A helical minibinder against a fungal hemerythrin-like protein

This site poses the problem of covering a long, largely nonpolar surface, interspersed with charged side chains, using a small protein that must also fold and stay soluble. The target is a hemerythrin-like domain-containing protein from leotiomyceta, and the binder has 66 residues and meets it with two helices. All structures are computed, and each mutation's effect is inferred from the predicted interface rather than measured.

Target sequence: MRRYSNNKTAKDNRSPKDPNQTLSQADSISAVIHQDHRQIEKYHDKIVKSNDRDTQRQYQNAFVWELTRHAIAEELLVYPTMETGLNHGKDMADKDRAEHQVTKEQLYKFQNMNPGDKDFIPTLESLMKDLKMHMKEEEEHDLVKLEEALLPSRSKDLAQQFEMAKAFTPTRSHPSAPNKPPYESVVGLMTAPLDKIRDMFRSWPDEPSPRPPSGGPAR

Starting binder: MSKREQLDEFEKLIKKLYELLVNAVFNLAKAYGGDDEGAREALRKIRRSFELQIKMIEELKRRVDQ

Predicted complex (target, then binder):
Amino acid sequence: MRRYSNNKTAKDNRSPKDPNQTLSQADSISAVIHQDHRQIEKYHDKIVKSNDRDTQRQYQNAFVWELTRHAIAEELLVYPTMETGLNHGKDMADKDRAEHQVTKEQLYKFQNMNPGDKDFIPTLESLMKDLKMHMKEEEEHDLVKLEEALLPSRSKDLAQQFEMAKAFTPTRSHPSAPNKPPYESVVGLMTAPLDKIRDMFRSWPDEPSPRPPSGGPAR
Amino acid sequence: MSKREQLDEFEKLIKKLYELLVNAVFNLAKAYGGDDEGAREALRKIRRSFELQIKMIEELKRRVDQ
């Protein structure tokens, strides 16, 4: 039983858990994933409703970017937590992983298309049909079960970890082997900042003379 | 933000990323019920990359301070 937190006034009369997630903390893992799902849907709508190919390209890139990093963060953090922490969690996580594999393959196809291609919108709509079914099951069942099992502090920590993983995830979908631990993805996330650090070394010093003393005016 | 302040914040982010990824490796190893050799190798690579990045950031801080 999840006994946590800000129910100080509800001693023996705990409220039933909200199946609609209206009582979820704003910084919970469920809230963060819900927010991502709405953002992905917003980008999809922007593509479909636009008649401008440049606008369609911008939102195609945003859609691919957001969905790719969202899916990877779930695979690295959320599904393993479900598997180890829930009754029947392995079956639930394996189903979600299989659905993600389909999504990644469809996303890979879509990310390589151009606005105006004959199949551009049909490919996106096929992807979204499957993705919406996945998101609905995740929101209404999997995340409800997960939040029931997590202390609020654990859910908040998982949400923070989820956002951190997204910050360093690659911008393009690349399907991987679904039945093996994604250790290479984890290693890749750790090495991603290295390219930025190396670029900083190439940029410094680019002054005509030695770098100014520490604390000089920002230039 | 100054370059020194940007490096300080970037270092904090890398440290948080390291902690997150170490935990992710442990969770993945448990979830897949697998051989710990893959997890140990992943942890070695993660630690080596982290240590290199911290060393490089410290050098960048020294250059900015000079």

Each trial mutates the template, meaning the best design so far, and is compared with it. Residues cited with numbers up to 66 belong to the binder, and those with higher numbers to the target.

Trial 1 changes leucine 17 to arginine and leucine 28 to asparagine, both in the first helix. Leu17 rests against the target's Met164, Phe168, Met190 and Pro193, and Leu28 against Pro182. Predicted affinity for the target worsens greatly, and the template stays. The variant cannot be placed reliably, so its contacts are unknown. A charge among nonpolar side chains is probably costly, though either mutation could be responsible.

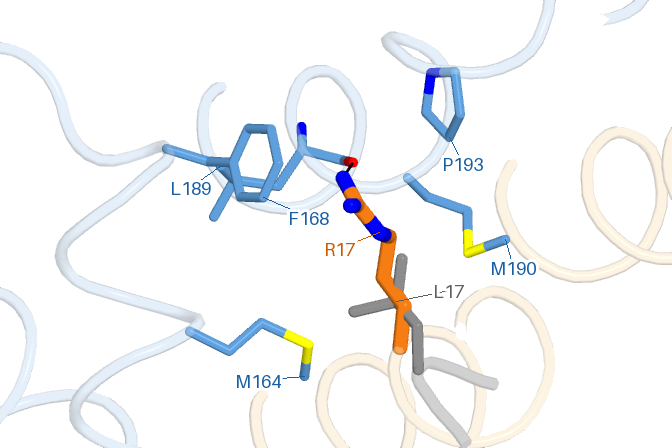
Leucine 17 to arginine beside target Met164, Phe168, Met190 and Pro193, with the old side chain gray, the new one orange and target residues blue. In every panel, a dashed line is a polar contact in that particular model; the text counts only contacts that most of the models share.

Trial 2 changes lysine 16 to glutamine. Lys16 only grazes the target's Met164. The prediction is a probable wash, and the mutation is not kept. Gln16 makes the same faint contact, which suggests that the charge here contributes little.

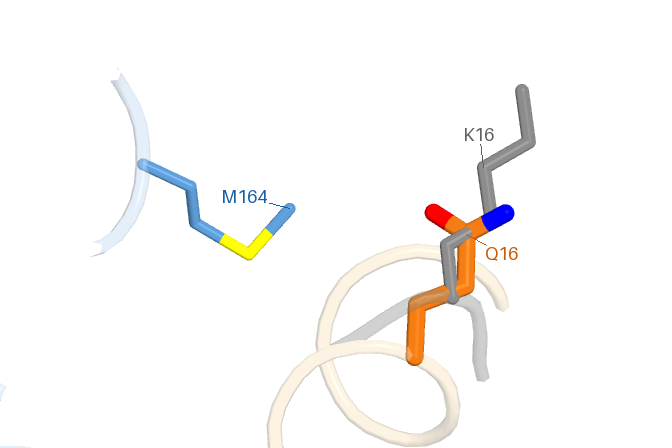
Lysine 16 to glutamine beside target Met164.

Trial 3 changes leucine 17 to glutamate and leucine 60 to glutamate. Leu17 occupies the patch around the target's Phe168 and Met190, while Leu60, in the second helix, lies on Met200 and Phe201. Relative to the template, modelled binding deteriorates sharply, and both leucines stay. No dependable binding geometry emerges. Burying carboxylates strips them of water, a likely penalty at either position.

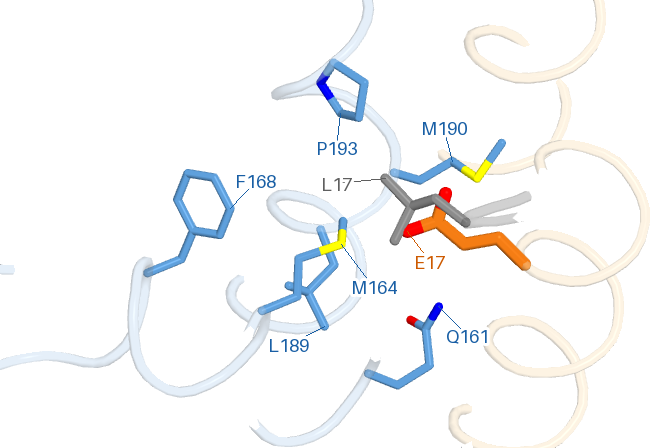
Leucine 17 to glutamate among target Met164, Phe168, Leu189, Met190 and Pro193.

Trial 4 changes leucine 20 to lysine and leucine 28 to serine. Leu20 contacts the target's Leu77 and Gln161, and Leu28 covers Pro182. Computed affinity falls steeply, and the pair is dropped. The complex is too uncertain for contacts to be read. Trading two leucines for polar residues probably removes nonpolar coverage, but their shares of the loss cannot be separated.

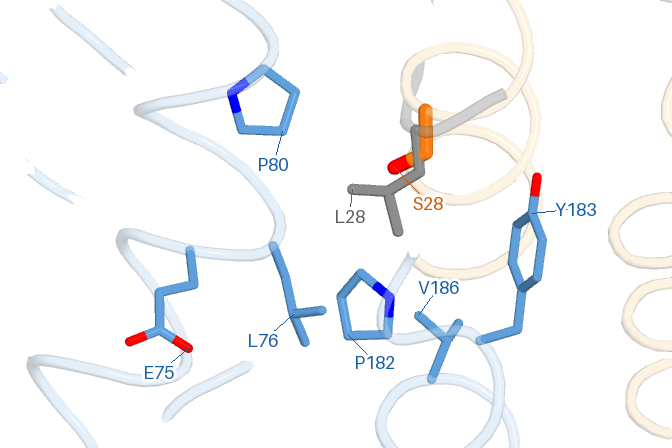
Leucine 28 to serine, with the variant laid onto the earlier design's pose, near target Pro80, Pro182, Tyr183 and Val186.

Trial 5 changes glutamine 53 to phenylalanine and leucine 60 to isoleucine. Gln53 hydrogen-bonds to the backbone of the target's Met190 and touches Pro193, Leu194 and Ile197, while Leu60 meets Met200 and Phe201. A severe impairment is predicted, and the template stands. The variant has no well-defined placement. Phenylalanine cannot supply glutamine's hydrogen bond, and isoleucine branches closer to the backbone than leucine, so lost bonding or altered shape could be the cause.

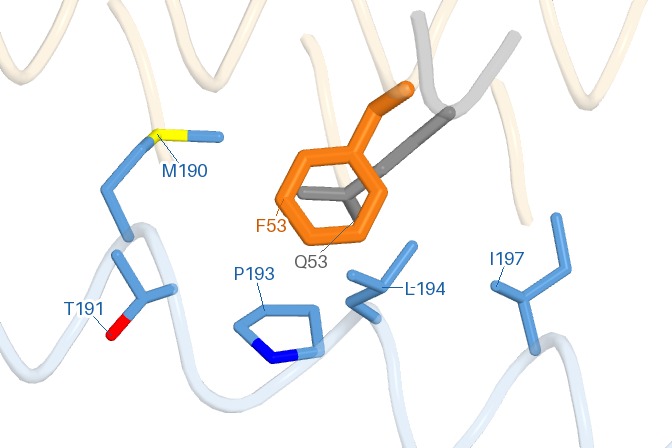
Glutamine 53 to phenylalanine beside target Met190, Pro193, Leu194 and Ile197.

Trial 6 changes lysine 3 to arginine. Lys3 lies against the target's Trp204. Predicted binding persists essentially unchanged, and lysine stays. Arg3 rests on the same residue, so either long, positive side chain appears to serve.

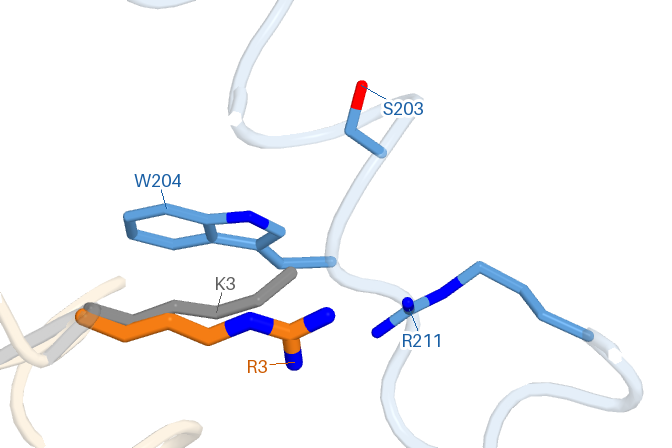
Lysine 3 to arginine, with the old binder laid onto the new pose, near target Ser203, Trp204 and Arg211.

Trial 7 changes leucine 13 to glutamate and leucine 21 to alanine. Leu13 contacts the target's Met164 and Phe168, and Leu21 contacts Val186, Leu189 and Met190. Predicted affinity improves, and the double mutant becomes the template. Glu13 only brushes its two neighbors, and Ala21 retains just Met190. Elsewhere, the binder's Leu17 gains Leu189, Ala24 reaches Val186, and Asp35 forms a backbone hydrogen bond to Tyr183. A smaller residue at 21 may let the helix settle closer, although neither mutation is tested alone.

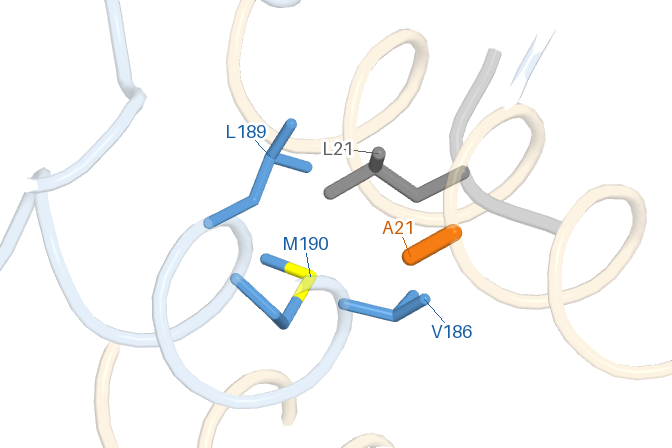
Leucine 21 to alanine beside target Val186, Leu189 and Met190.

Trial 8 changes alanine 24 to isoleucine. Ala24 touches the target's Val186. The prediction is a large improvement, and Ile24 joins Glu13 and Ala21 in the template. It keeps Val186 and extends to Leu76 and Leu77. The binder's Glu13 now settles on Phe168 and Ala31 on Pro80, while Leu20 gives up Leu77. Isoleucine probably fills a nonpolar space between two target helices that alanine leaves open.

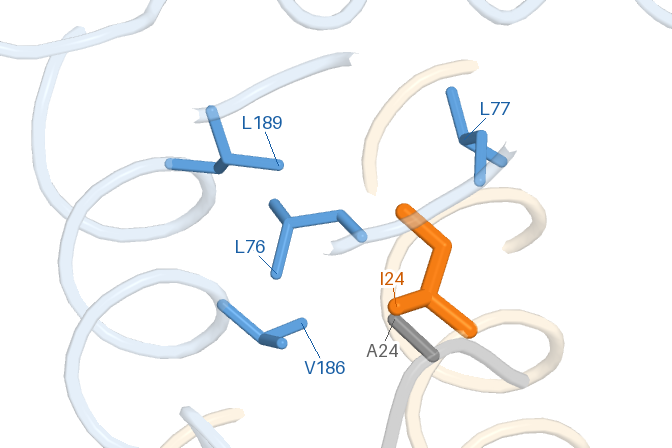
Alanine 24 to isoleucine among target Leu76, Leu77, Val186 and Leu189.

Trial 9 changes isoleucine 24 to valine. Ile24 spans the target's Leu76, Leu77 and Val186. Relative to the template, computed binding deteriorates, so isoleucine stays. Valine reaches the same residues, but with one carbon fewer it presumably fills the space less completely.

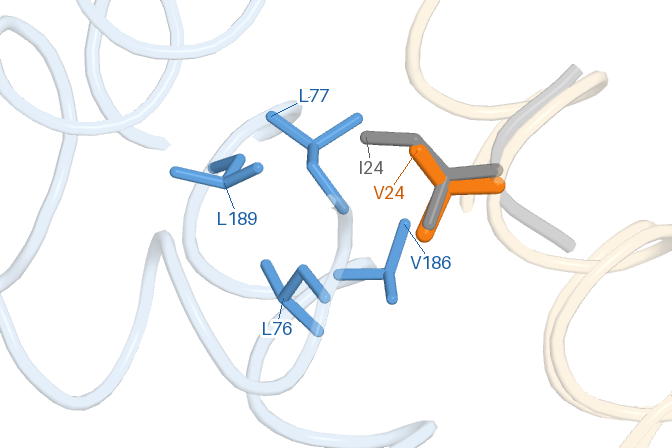
Isoleucine 24 to valine among target Leu76, Leu77, Val186 and Leu189.

Trial 10 changes leucine 17 to glutamine and glycine 38 to asparagine. Leu17 now contacts the target's Met164, Phe168, Leu189, Met190 and Pro193, while Gly38 scarcely reaches Tyr183. Modelled affinity worsens greatly, and neither mutation is kept. Gln17 loses Met164 and Pro193, and the binder's Glu13 leaves Phe168, although Asn38 rests on Tyr183. Together with the arginine and glutamate variants, this suggests that position 17 tolerates polarity poorly, charged or not, though each case includes a second mutation.

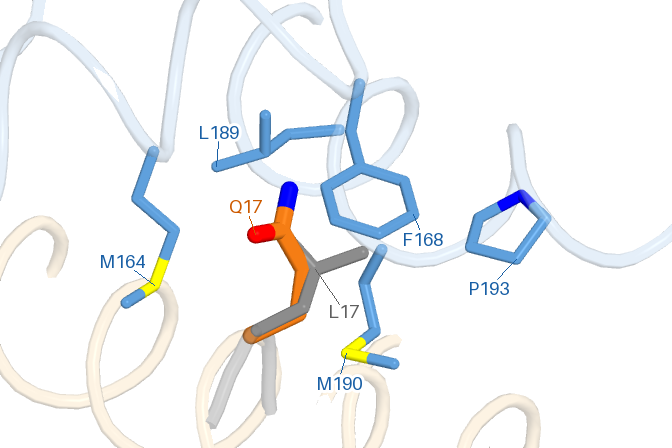
Leucine 17 to glutamine among target Met164, Phe168, Leu189, Met190 and Pro193.

Trial 11 changes lysine 3 to phenylalanine and leucine 28 to arginine. Lys3 lies on the target's Trp204, and Leu28 on Pro182 and Tyr183. A large impairment is expected, and the template stands. Phe3 meets Pro217 instead, while Arg28 leaves Pro182, contacts Tyr183 and Val186, and hydrogen-bonds to Ser185. The binder's Leu20 gains Ala165 and Tyr32 gains Glu83, but Leu7 loses Trp204, Phe10 loses Pro193 and Glu13 loses Phe168. The first helix appears to shift along much of its length, which either mutation could cause.

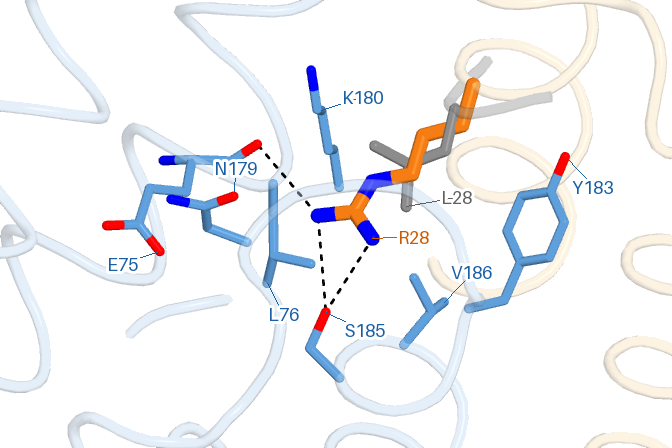
Leucine 28 to arginine near target Tyr183, Ser185 and Val186.

Trial 12 changes lysine 45 to isoleucine in the second helix. Lys45 forms a salt bridge with the target's Glu184 and leans on Val187. Predicted binding weakens relative to the template, and lysine stays. Ile45 retains Val187 but cannot pair with Glu184, so the missing salt bridge is the likely cost.

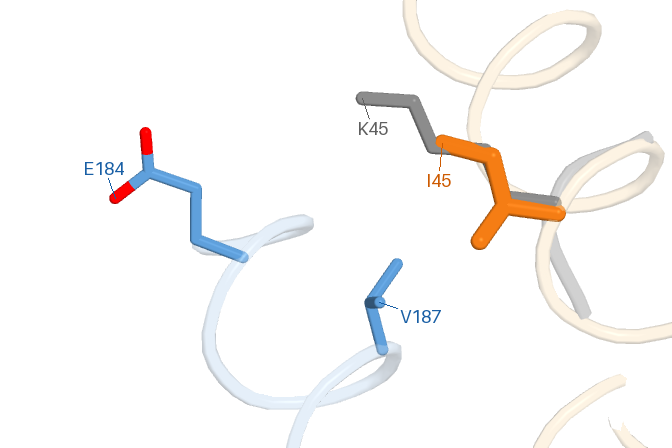
Lysine 45 to isoleucine beside target Glu184 and Val187.

Trial 13 changes alanine 21 to serine. Ala21 contacts the target's Met190. Computed affinity is roughly maintained, and alanine stays. Ser21 keeps that contact, and the binder's Ala31 picks up Glu83. Small size may matter more here than a modest change in polarity.

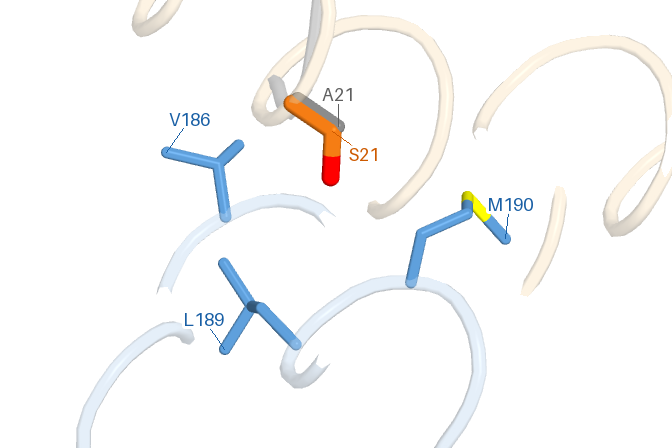
Alanine 21 to serine beside target Val186, Leu189 and Met190.

Trial 14 changes isoleucine 24 to tryptophan and tyrosine 32 to leucine. Ile24 sits among the target's Leu76, Leu77 and Val186, while Tyr32 hydrogen-bonds to Arg97 and lies along the loop from Asn179 to Pro182. The prediction is a severe impairment, and both are dropped. Trp24 keeps Val186 but exchanges Leu76 and Leu77 for Ala165 and Leu189, and Leu32 retains only Pro182. The binder's Glu13, Ala31 and Ile46 lose Phe168, Pro80 and Val186, respectively. Tryptophan may be too bulky, but losing tyrosine's hydrogen bond and loop contacts could matter as much.

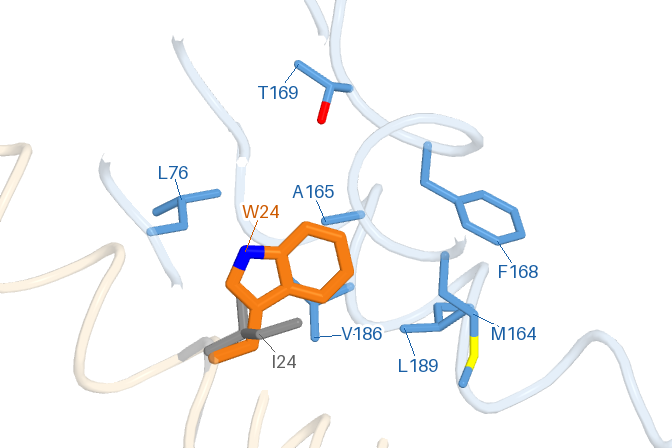
Isoleucine 24 to tryptophan, with the old binder laid onto the new pose, near target Leu76, Ala165, Val186 and Leu189.

Trial 15 changes glutamate 13 to histidine. Glu13 rests on the target's Phe168. Modelled binding deteriorates, and glutamate stays. His13 loses that contact and only skims Met164. The rigid ring may be unable to lie against Phe168 as the more flexible glutamate does.

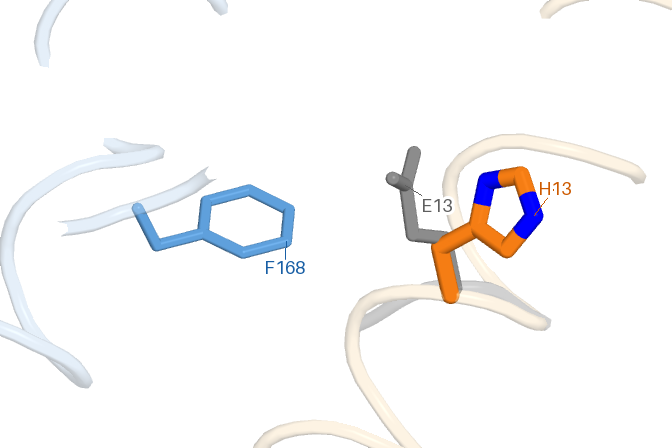
Glutamate 13 to histidine beside target Phe168.

Trial 16 changes isoleucine 46 to valine and phenylalanine 50 to tyrosine. Ile46 contacts the target's Val186, Val187 and Met190, and Phe50 also meets Met190. Predicted affinity holds about level, and the template is unchanged. Val46 loses Val186, Tyr50 keeps Met190, and the binder's Ala31 gains Glu83. These conservative replacements seem to preserve enough of the packing.

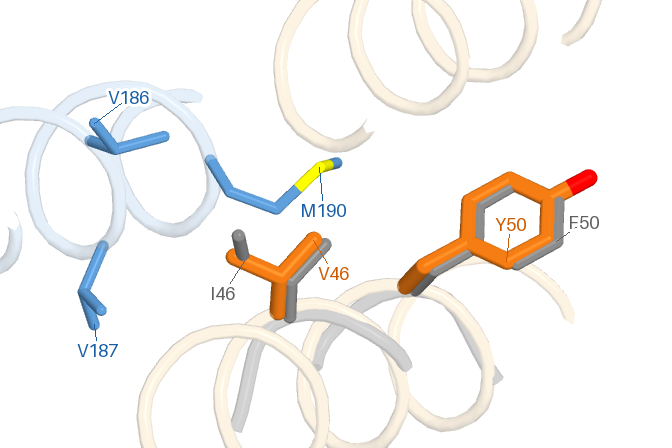
Isoleucine 46 to valine and phenylalanine 50 to tyrosine beside target Val186, Val187 and Met190.

Trial 17 changes phenylalanine 50 to tyrosine alone. Phe50 lies against the target's Met190. The computed result is a probable wash, and phenylalanine stays. Tyr50 holds the same contact, and the binder's Ala31 again reaches Glu83. The hydroxyl appears neutral, which implies that valine at 46 also has little effect in the preceding trial.

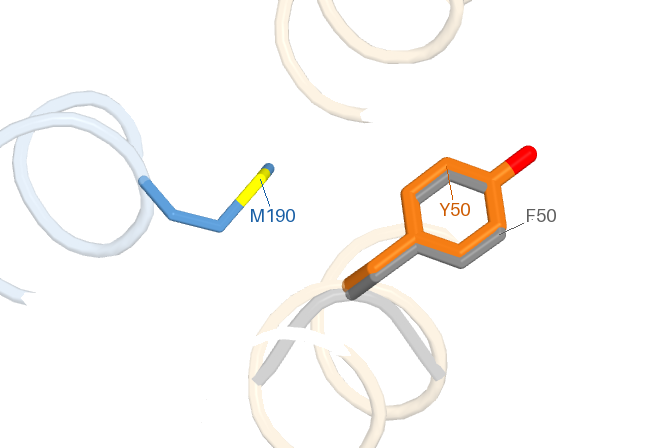
Phenylalanine 50 to tyrosine beside target Met190.

Trial 18 changes glycine 38 to valine. Gly38 has only glancing contact with the target's Tyr183. Relative to the template, expected binding is about the same, and glycine stays. Val38 sits against Tyr183 and the binder's Ala31 gains Glu83. The contacts do not explain why this extra packing brings no benefit.

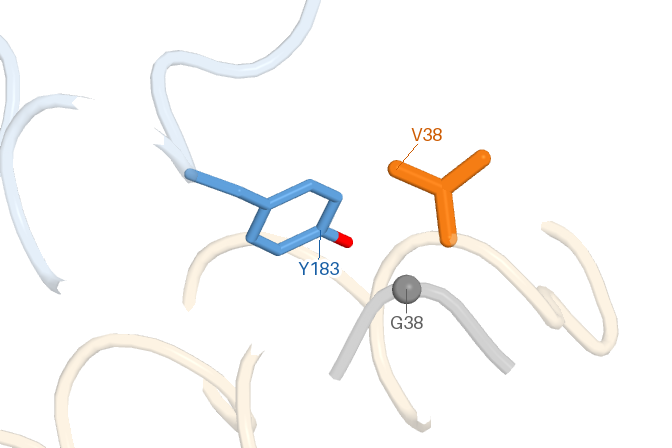
Glycine 38 to valine beside target Tyr183.

The best design overall is the template from trial 8, carrying leucine 13 to glutamate, leucine 21 to alanine and alanine 24 to isoleucine. Its interface is modelled with confidence, and it is predicted to bind far better than the starting design.

Final binder: MSKREQLDEFEKEIKKLYELAVNIVFNLAKAYGGDDEGAREALRKIRRSFELQIKMIEELKRRVDQ

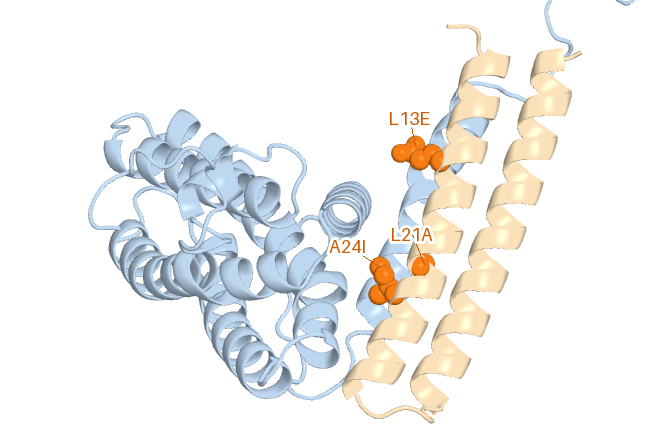
The whole final complex, with the target pale blue, the binder pale orange and the side chains that differ from the start as orange spheres.

The predictions favor a nonpolar binder face whose side chains are sized to the target. The clearest case is position 24, where isoleucine bridges the target's Leu76, Leu77 and Val186 and outperforms both alanine and valine. Alanine or serine suits position 21, alongside glutamate at 13 against Phe168. Paired mutations also support keeping leucine at 17 in the patch around Phe168 and Met190, at 28 on Pro182, at 20 near Gln161 and at 60 on Met200 and Phe201.

Among polar contacts, the predictions favor the binder's Lys45 opposite Glu184 and, less directly, Gln53 bonded to the Met190 backbone and Tyr32 bonded to Arg97. Positions 3, 16, 38, 46 and 50 accept modest substitutions without clear gain. The changes to avoid, on this computed evidence, are polar or charged residues in place of leucines 17, 20, 28 and 60, nonpolar replacements that remove a salt bridge or hydrogen bond, histidine at 13, and probably a ring as large as tryptophan at 24.